# A minibinder against LptA from Xanthomonadales

The target, the lipopolysaccharide export protein LptA: MLKQTLLALMIGAASMTAQALTIERSTTISDDFGGYATIQSSGVVGEQSGLRVANAEFVNFHPRSEQSEVSGSVQREVLRDGELVSVSYDGSLQLSGQRDGQANELSIEFTDLRIERGEESADLSGTLSLNGNSIDAAEAPQAVRAVLLGLLRFFRA

The starting binder, 92 residues long: QDFYDDDELSEDELFVLAAFFIFLKNGGKFNLKDFLDYLENFDEDDYYDFKYDLFDDDDEIDADDFWRKLYERFPNLSDDMLWFLANFLKEQ

In silico complex, binder last:
């Protein structure tokens, strides 16, 4: 009875607020070099809770210059329940660029790379692979985990 | 509004990121071991110097403001980050 009452209250509150709506967006960004990125987002958002899923696809996309190229796809899921936040990444990206005239290539694979933030800490799980070198996020040293958390924000769409 | 801010960084995470970006900009030898050695010697004075350079005297750092200020100060950051990530897990 209490669980049904709480669920009904959460559904009712979401239905009665202007902020508790289903969102769906699709945006395509073209570059000057024949590439594009498509970002599709969907979710249900309330004041204290929500679920959002974003799918990004890059087809020879050049975010900065002709020498910077991104291809691949990644899904980002965000679940918020009060102060608790869970974010996950799945997919792969191929990135290339230049530094001092030399080609620079990066292959990223996200395998259920998940961040669960609570009151005092963040727990990581899943696997990140960079150029074929994999790291188990749950077993990474604390400093490496902090760098990974910061860098994941760098790659958000 | 603030509900969509789902990537908040803790002070400890900002501390590590500050060390990482300073290591990058000072031309530190690129590999994970060298960064971890640098990080072990990175102290609160170094962090607060970096923080004041970006945010003046504010005690709180909004994660979006952190990234925005970082990109404004370091316009080549994306190429540097790509290079670091391409070599980040090498030579373990």
């Amino acid at each position: 009875m209490l669980k049904q009452t709480l669920l009904a209250l959460m559904i009712g509150a979401a239905s009665m607020t202007a902020q508790a709506l289903t969102i769906e967006r699709s945006t395509t960004i073209s570059d000057d070099f024949g590439g594009y990125a498509t970002i599709q987002s969907s979710g249900v958002v309330g004041e204290q809770s929500g679920l959002r899923v974003a799918n990004a696809e890059f087809v020879n996309f050049h975010p900065r210059s002709e020498q910077s190229e991104v291809s691949g796809s990644v899904q980002r899921e965000v679940l918020r329940d009060g102060e608790l936040v869970s974010v996950s990444y799945d997919g792969s990206l191929q990135l290339s660029g230049q530094r001092d005239g030399q080609a620079n290539e990066l292959s990223i694979e996200f395998t259920d790379l998940r961040i669960e933030r609570g009151e005092e800490s963040a727990d990581l799980s899943g696997t990140l692979s960079l150029n074929g070198n994999s790291i188990d996020a749950a077993e990474a040293p604390q400093a490496v985990r902090a760098v990974l958390l910061g860098l994941l924000r760098f790659f958000r769409a | 509004q603030d509900f969509y801010d789902d990537d908040e960084l803790s002070e400890d995470e900002l501390f590590v990121l500050a060390a990482f970006f300073i290591f990058l900009k000072n031309g530190g030898k690129f590999n994970l071991k060298d960064f971890l050695d640098y990080l072990e010697n990175f102290d609160e004075d170094d962090y607060y110097d970096f923080k004041y350079d970006l945010f003046d005297d504010d005690d709180e750092i909004d994660a979006d403001d952190f990234w925005r200020k970082l990109y404004e100060r370091f316009p080549n950051l994306s190429d540097d980050m790509l290079w670091f990530l391409a070599n980040f897990l090498k030579e373990q």

The site centers on a target helix running from Q142 to F154, whose nonpolar surface continues onto neighboring strands at L106, L130 and I135. Target arginines, including R64, R76, R99, R117 and R153, border it. The starting binder covers the nonpolar surface with its helices and meets the arginines with acidic side chains.

All structures here are predictions, and every outcome is computed from them rather than measured. Each candidate is made from, and compared with, the incumbent, the best design so far.

## L17→Q

L17, in the binder's first helix, rests against target G150. Replacing it with glutamine is predicted to destabilize the complex, and the starting design remains the incumbent.

The candidate has no reliable modelled pose. Glycine leaves an open patch on a helix that leucine can cover, whereas a polar amide would probably shed water there without finding a hydrogen-bond partner.

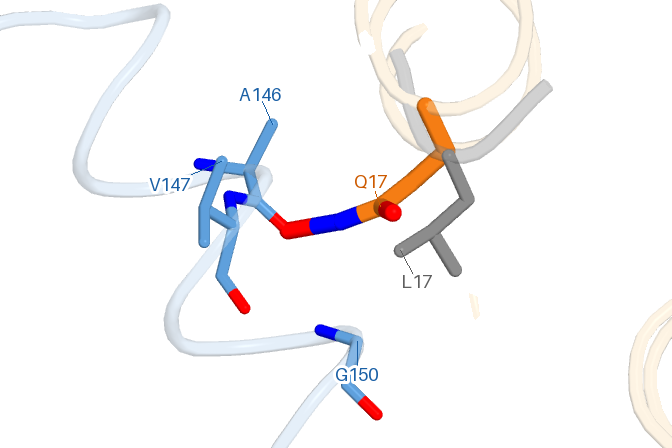
L17→Q near target A146, V147 and G150, with the old side chain gray, the new one orange and target residues blue. These views use one predicted model apiece and draw its polar contacts as dashes; the text counts only contacts that most of the models share.

## F3→Y, E11→K and W83→F

In the binder, loop residue F3 touches target V45, G50 and R80, E11 in the first helix has no persistent partner, and W83 in the fifth lies against target R99 and N104. Together the edits are predicted to be beneficial, and all three enter the incumbent.

Y3 and K11 make no lasting contact, while F83 keeps both of tryptophan's partners. Binder L17 gains target V147, and binder M81 leaves target F154. A smaller ring evidently suffices at 83, but no single edit can be credited.

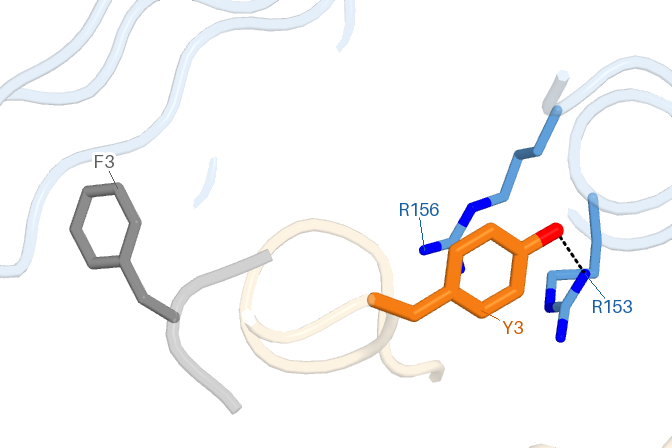
F3→Y with target R153 and R156, the old binder laid onto the new pose.

## D6→N and L9→V

Both positions lie in the binder's N-terminal loop, where D6 touches target V85 and L9 touches target L149. The pair is computed to be strongly unfavorable and is dropped.

No dependable pose emerges. Asparagine removes a negative charge near an arginine-rich surface, and valine shortens a hydrophobic reach; either or both could be responsible.

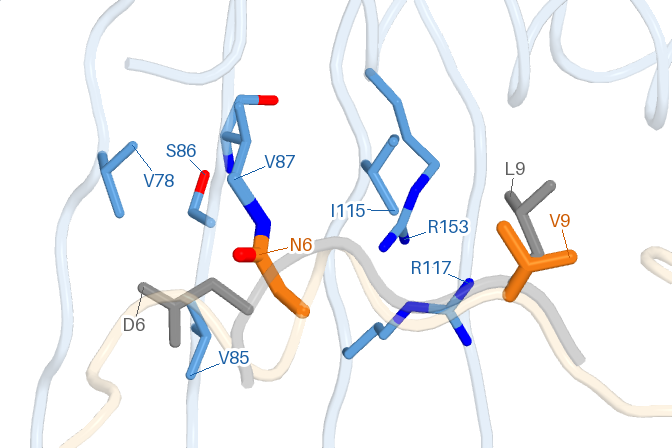
D6→N and L9→V with target V78, V85, S86, V87, I115, R117 and R153.

## F30→Y and R68→E

Binder F30, in a loop, lies against target R99, while binder R68, in the fourth helix, has no regular partner. This candidate ranks much higher and becomes the incumbent.

Y30 only grazes R99, and E68 makes no lasting contact. The gains lie elsewhere: binder D6 forms a backbone hydrogen bond with target R117, binder E13 meets target A146, and binder N76 meets R99. Binder F88 loses target P141. Reversing a positive charge may suit the surrounding arginines, but the two edits are not separated.

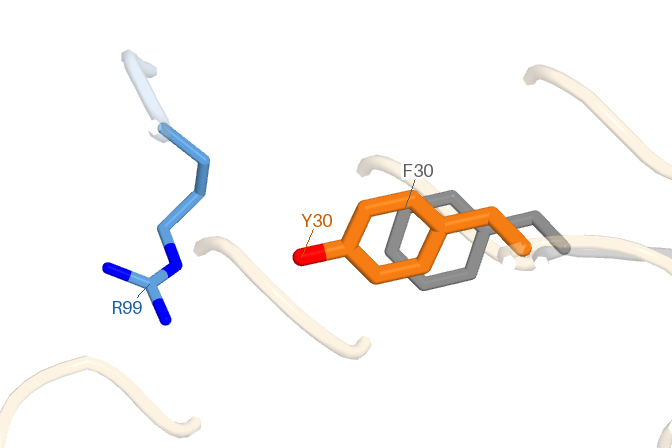
F30→Y beside target R99.

## D6→E and F74→L

Binder D6 now has its backbone hydrogen bond with target R117 and a salt bridge to target R153; binder loop residue F74 has no stable contact. The edits are predicted to be highly deleterious, so the incumbent stands.

E6 trades both polar interactions for contact with target V85, and L74 stays off the target. Binder Y30 gains a hydrogen bond to target R99, but binder E13 and L77 lose target A146 and F154. The loss could arise in the acidic loop or from altered packing within the binder around 74.

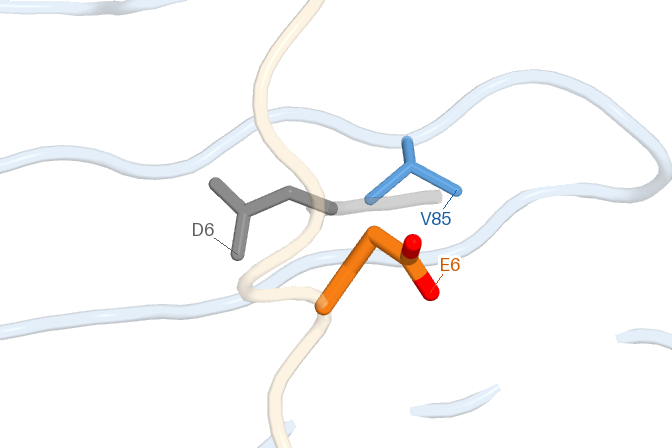
D6→E beside target V85, the old binder laid onto the new pose.

## P75→E

P75 sits in the loop before the binder's fifth helix, without a consistent target partner. Glutamate here is predicted to destabilize the complex greatly and is not kept.

E75 merely brushes target R64, while binder N76 and D79 lose their packing against target R99. Proline restricts the backbone, so it plausibly positions these neighbors. A residue can matter without touching the target.

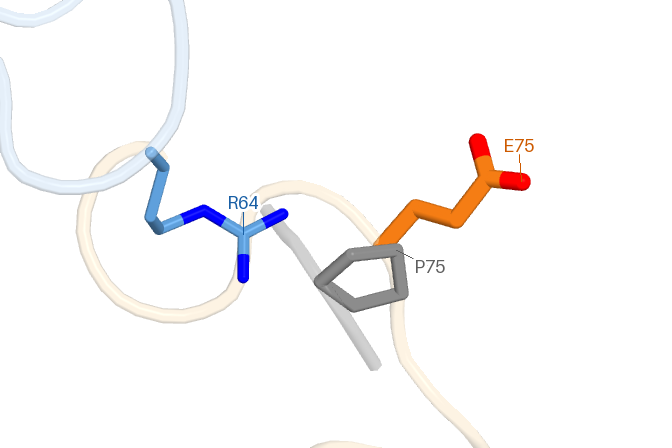
P75→E near target R64.

## D6→E, P75→E and L82→I

Two earlier edits return alongside one in the binder's fifth helix, where L82 nestles among target L95, S96, N104, E105 and L106. D6 starts with its links to target R117 and R153, and P75 with none. The candidate ranks lower and is set aside.

I82 keeps only L95 and adds target L151. E6 scarcely reaches R117, E75 makes a backbone hydrogen bond with target R64, and binder L77 and M81 both leave target F154. Isoleucine's branching near the backbone may change how the helix sits, but P75→E is unfavorable alone, so I82 cannot be singled out.

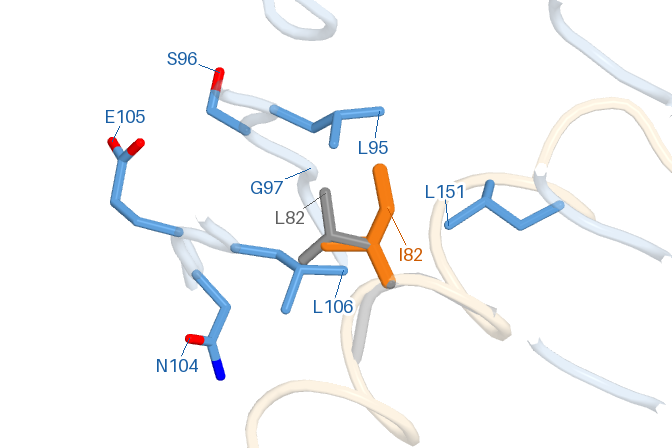
L82→I among target L95, S96, G97, N104, E105, L106 and L151.

## L89→A

Near the end of the binder's fifth helix, L89 contacts target L130 and I135. Trimming it to alanine is predicted to stabilize the complex, and the edit joins the incumbent.

A89 retains L130 and makes a backbone hydrogen bond with target N133, which binder Q92 now touches too. The smaller side chain probably lets the helix end settle closer, offsetting the lost contact with I135.

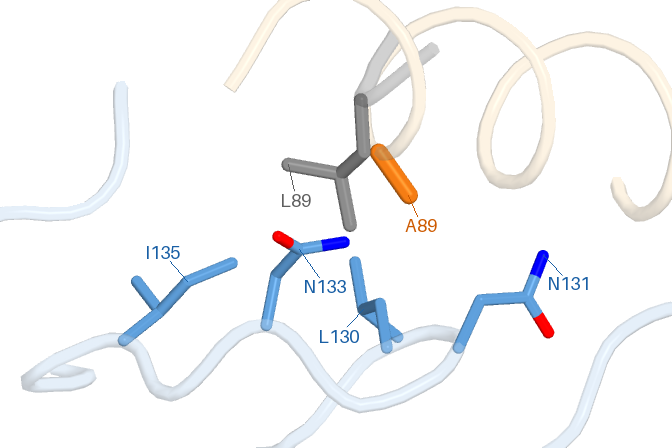
L89→A with target L130, N131, N133 and I135.

## D2→Y

D2, near the binder's N-terminus, has no settled contact. Tyrosine is predicted to be neutral and is not adopted.

Y2 only skims target V45. An aromatic ring presumably offers little without a surface to bury itself against.

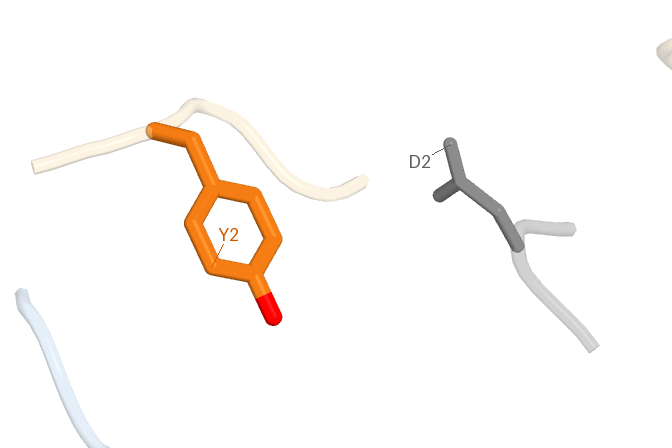
D2→Y, the old binder laid onto the new pose, with no target residue close enough to draw.

## Y4→K and D6→E

In the binder's N-terminal loop, Y4 has no fixed partner, and D6 now makes a backbone hydrogen bond with target R76. The candidate ranks about level with the incumbent, which stays.

K4 forms a backbone hydrogen bond with target R117, and E6 a salt bridge with target R52. The loop seems able to exchange one arginine for another without net benefit.

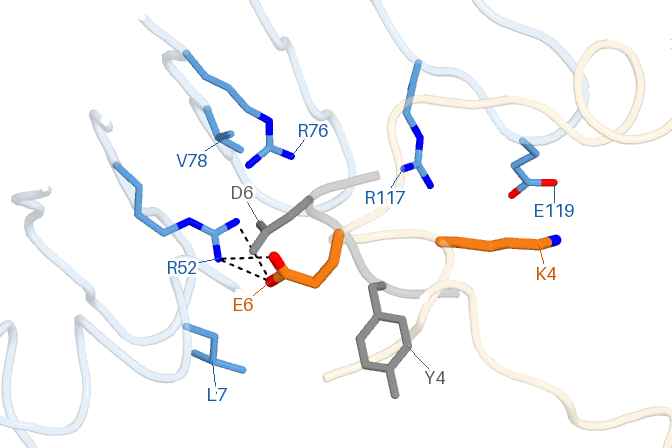
Y4→K and D6→E with target L7, R52, R76, V78, R117 and E119.

## V16→I

V16, in the binder's first helix, covers target Q142, A143 and A146. Isoleucine is computed to make no appreciable difference, so valine remains.

I16 touches the same residues, while binder E8 and F84 lose packing against target Y89 and V144. This patch appears to accept an extra carbon without rewarding it.

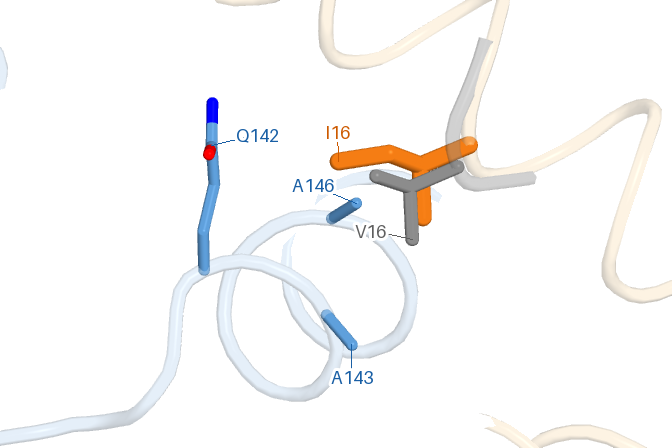
V16→I against target Q142, A143 and A146.

## F83→Q and A89→K

In the binder's fifth helix, F83 spreads across target Q98, R99, Q102, A103 and N104, and A89 meets target L130 and N133. The combination is computed to be unfavorable and is discarded.

Q83 keeps only N104, and K89 has no lasting contact. Farther away, binder E8 loses target R76, V87 and Y89. Glutamine lacks the ring's broad face, and lysine may be too long and charged for the spot beside L130; their shares are unresolved.

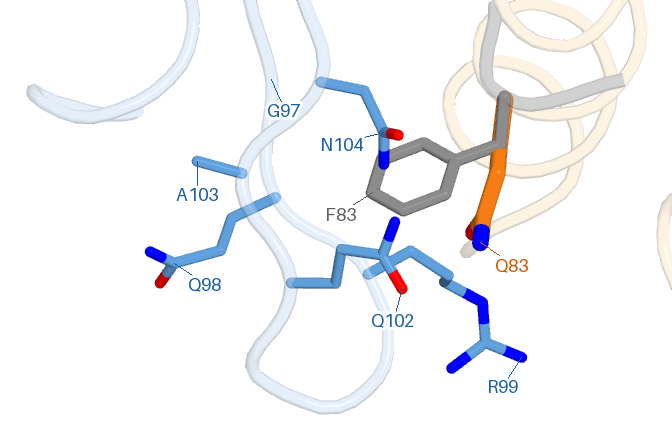
F83→Q with target G97, Q98, R99, Q102, A103 and N104.

## Q1→S, K29→N and Y71→A

Binder loop residues Q1 and K29 have no regular partners, while Y71, in the fourth helix, leans on target F154. The edits are predicted to be neutral together, and none is carried forward.

S1 and N29 remain unengaged, and A71 hardly reaches F154. Binder W67 picks up F154, perhaps compensating for the missing ring.

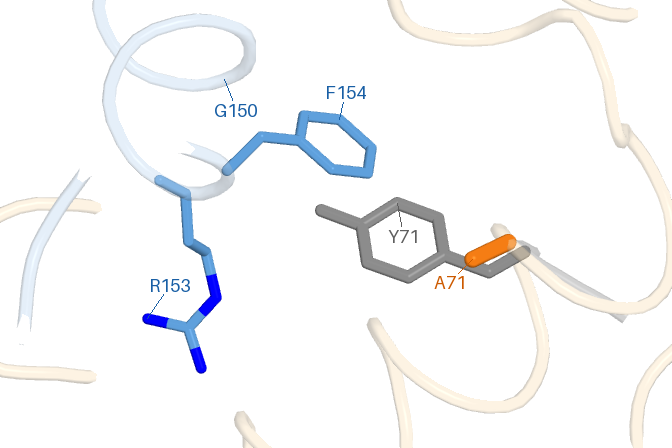
Y71→A near target G150, R153 and F154.

## D80→K and N87→L

Both sites are in the binder's fifth helix: D80 packs against target R99 and forms a salt bridge with it, while N87 has no stable contact. This candidate ranks far lower, leaving the incumbent in place.

Neither new side chain holds a target contact, and binder E8 again loses target R76, V87 and Y89. Replacing attraction to R99 with repulsion is the likeliest cause, although N87→L may contribute.

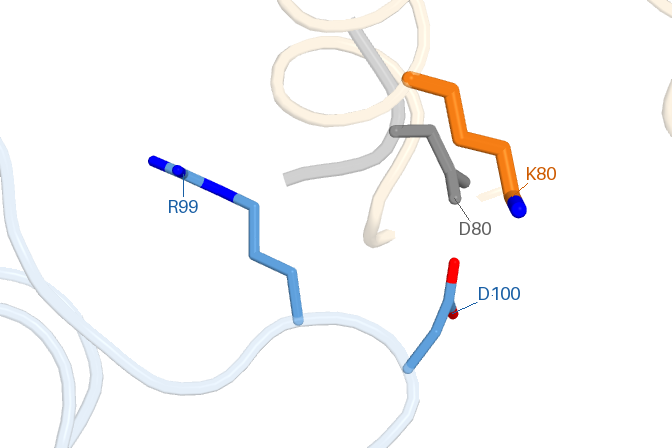
D80→K beside target R99 and D100.

## D6→E

Binder D6, with its backbone hydrogen bond to target R76, is now lengthened on its own. The edit is predicted to be neutral, and aspartate stays.

E6 preserves that bond, touches target V78 and V85, and forms a salt bridge with target R117, yet these additions bring no computed gain. Either acid suits this incumbent. That suggests the accompanying edits mattered in the earlier losses with E6, though those arose in a different background.

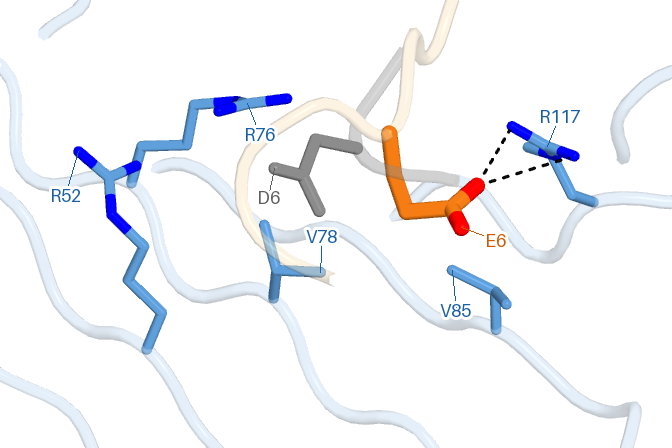
D6→E with target R52, R76, V78, V85 and R117.

## What the target asks of a binder

The best design carries F3→Y, E11→K, F30→Y, R68→E, W83→F and L89→A. It ranks far higher than the start and has a confidently predicted interface.

Its sequence: QDYYDDDELSKDELFVLAAFFIFLKNGGKYNLKDFLDYLENFDEDDYYDFKYDLFDDDDEIDADDFWEKLYERFPNLSDDMLFFLANFAKEQ

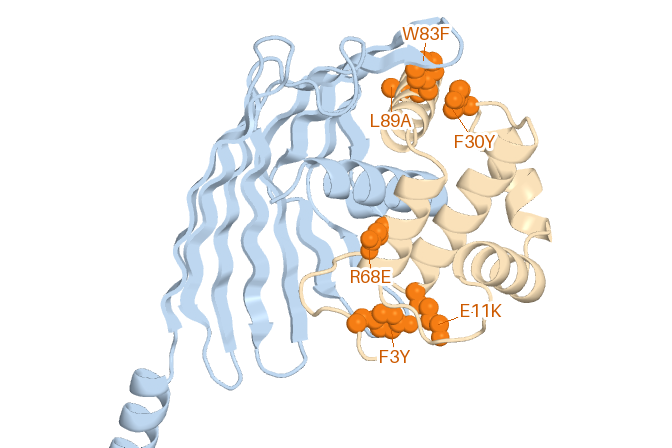
The final complex, with the target pale blue, the binder pale orange and side chains that differ from the start as orange spheres.

The predictions favor nonpolar cover for the target helix and adjoining strands. Binder V16 and L17 lie along target Q142 to V147, with leucine preferred to glutamine at 17. Binder M81, L82, F84, L85 and F88 span the surface that includes target L106, L130, V144, V147 and L151, though of these only L82 is varied. An aromatic ring fits at binder position 83 beside target R99, and a small side chain is favored at 89 beside target L130 and N133.

Around this core, the models place acids opposite the target's arginines: binder D5, D7 and E8 meet R117, R153 and R76, while binder D79 and D80 meet R64 and R99. Binder position 6 accepts either acid, and proline is favored at 75, probably for loop shape.

The clearest edits to avoid are glutamine at 17 and glutamate at 75, each predicted to be deleterious alone. Lysine at 80 or 89, glutamine at 83, and the pairing of N6 with V9 also warrant caution, though they appear only in combined edits. Extra bulk at 2 or 16 brings no predicted benefit.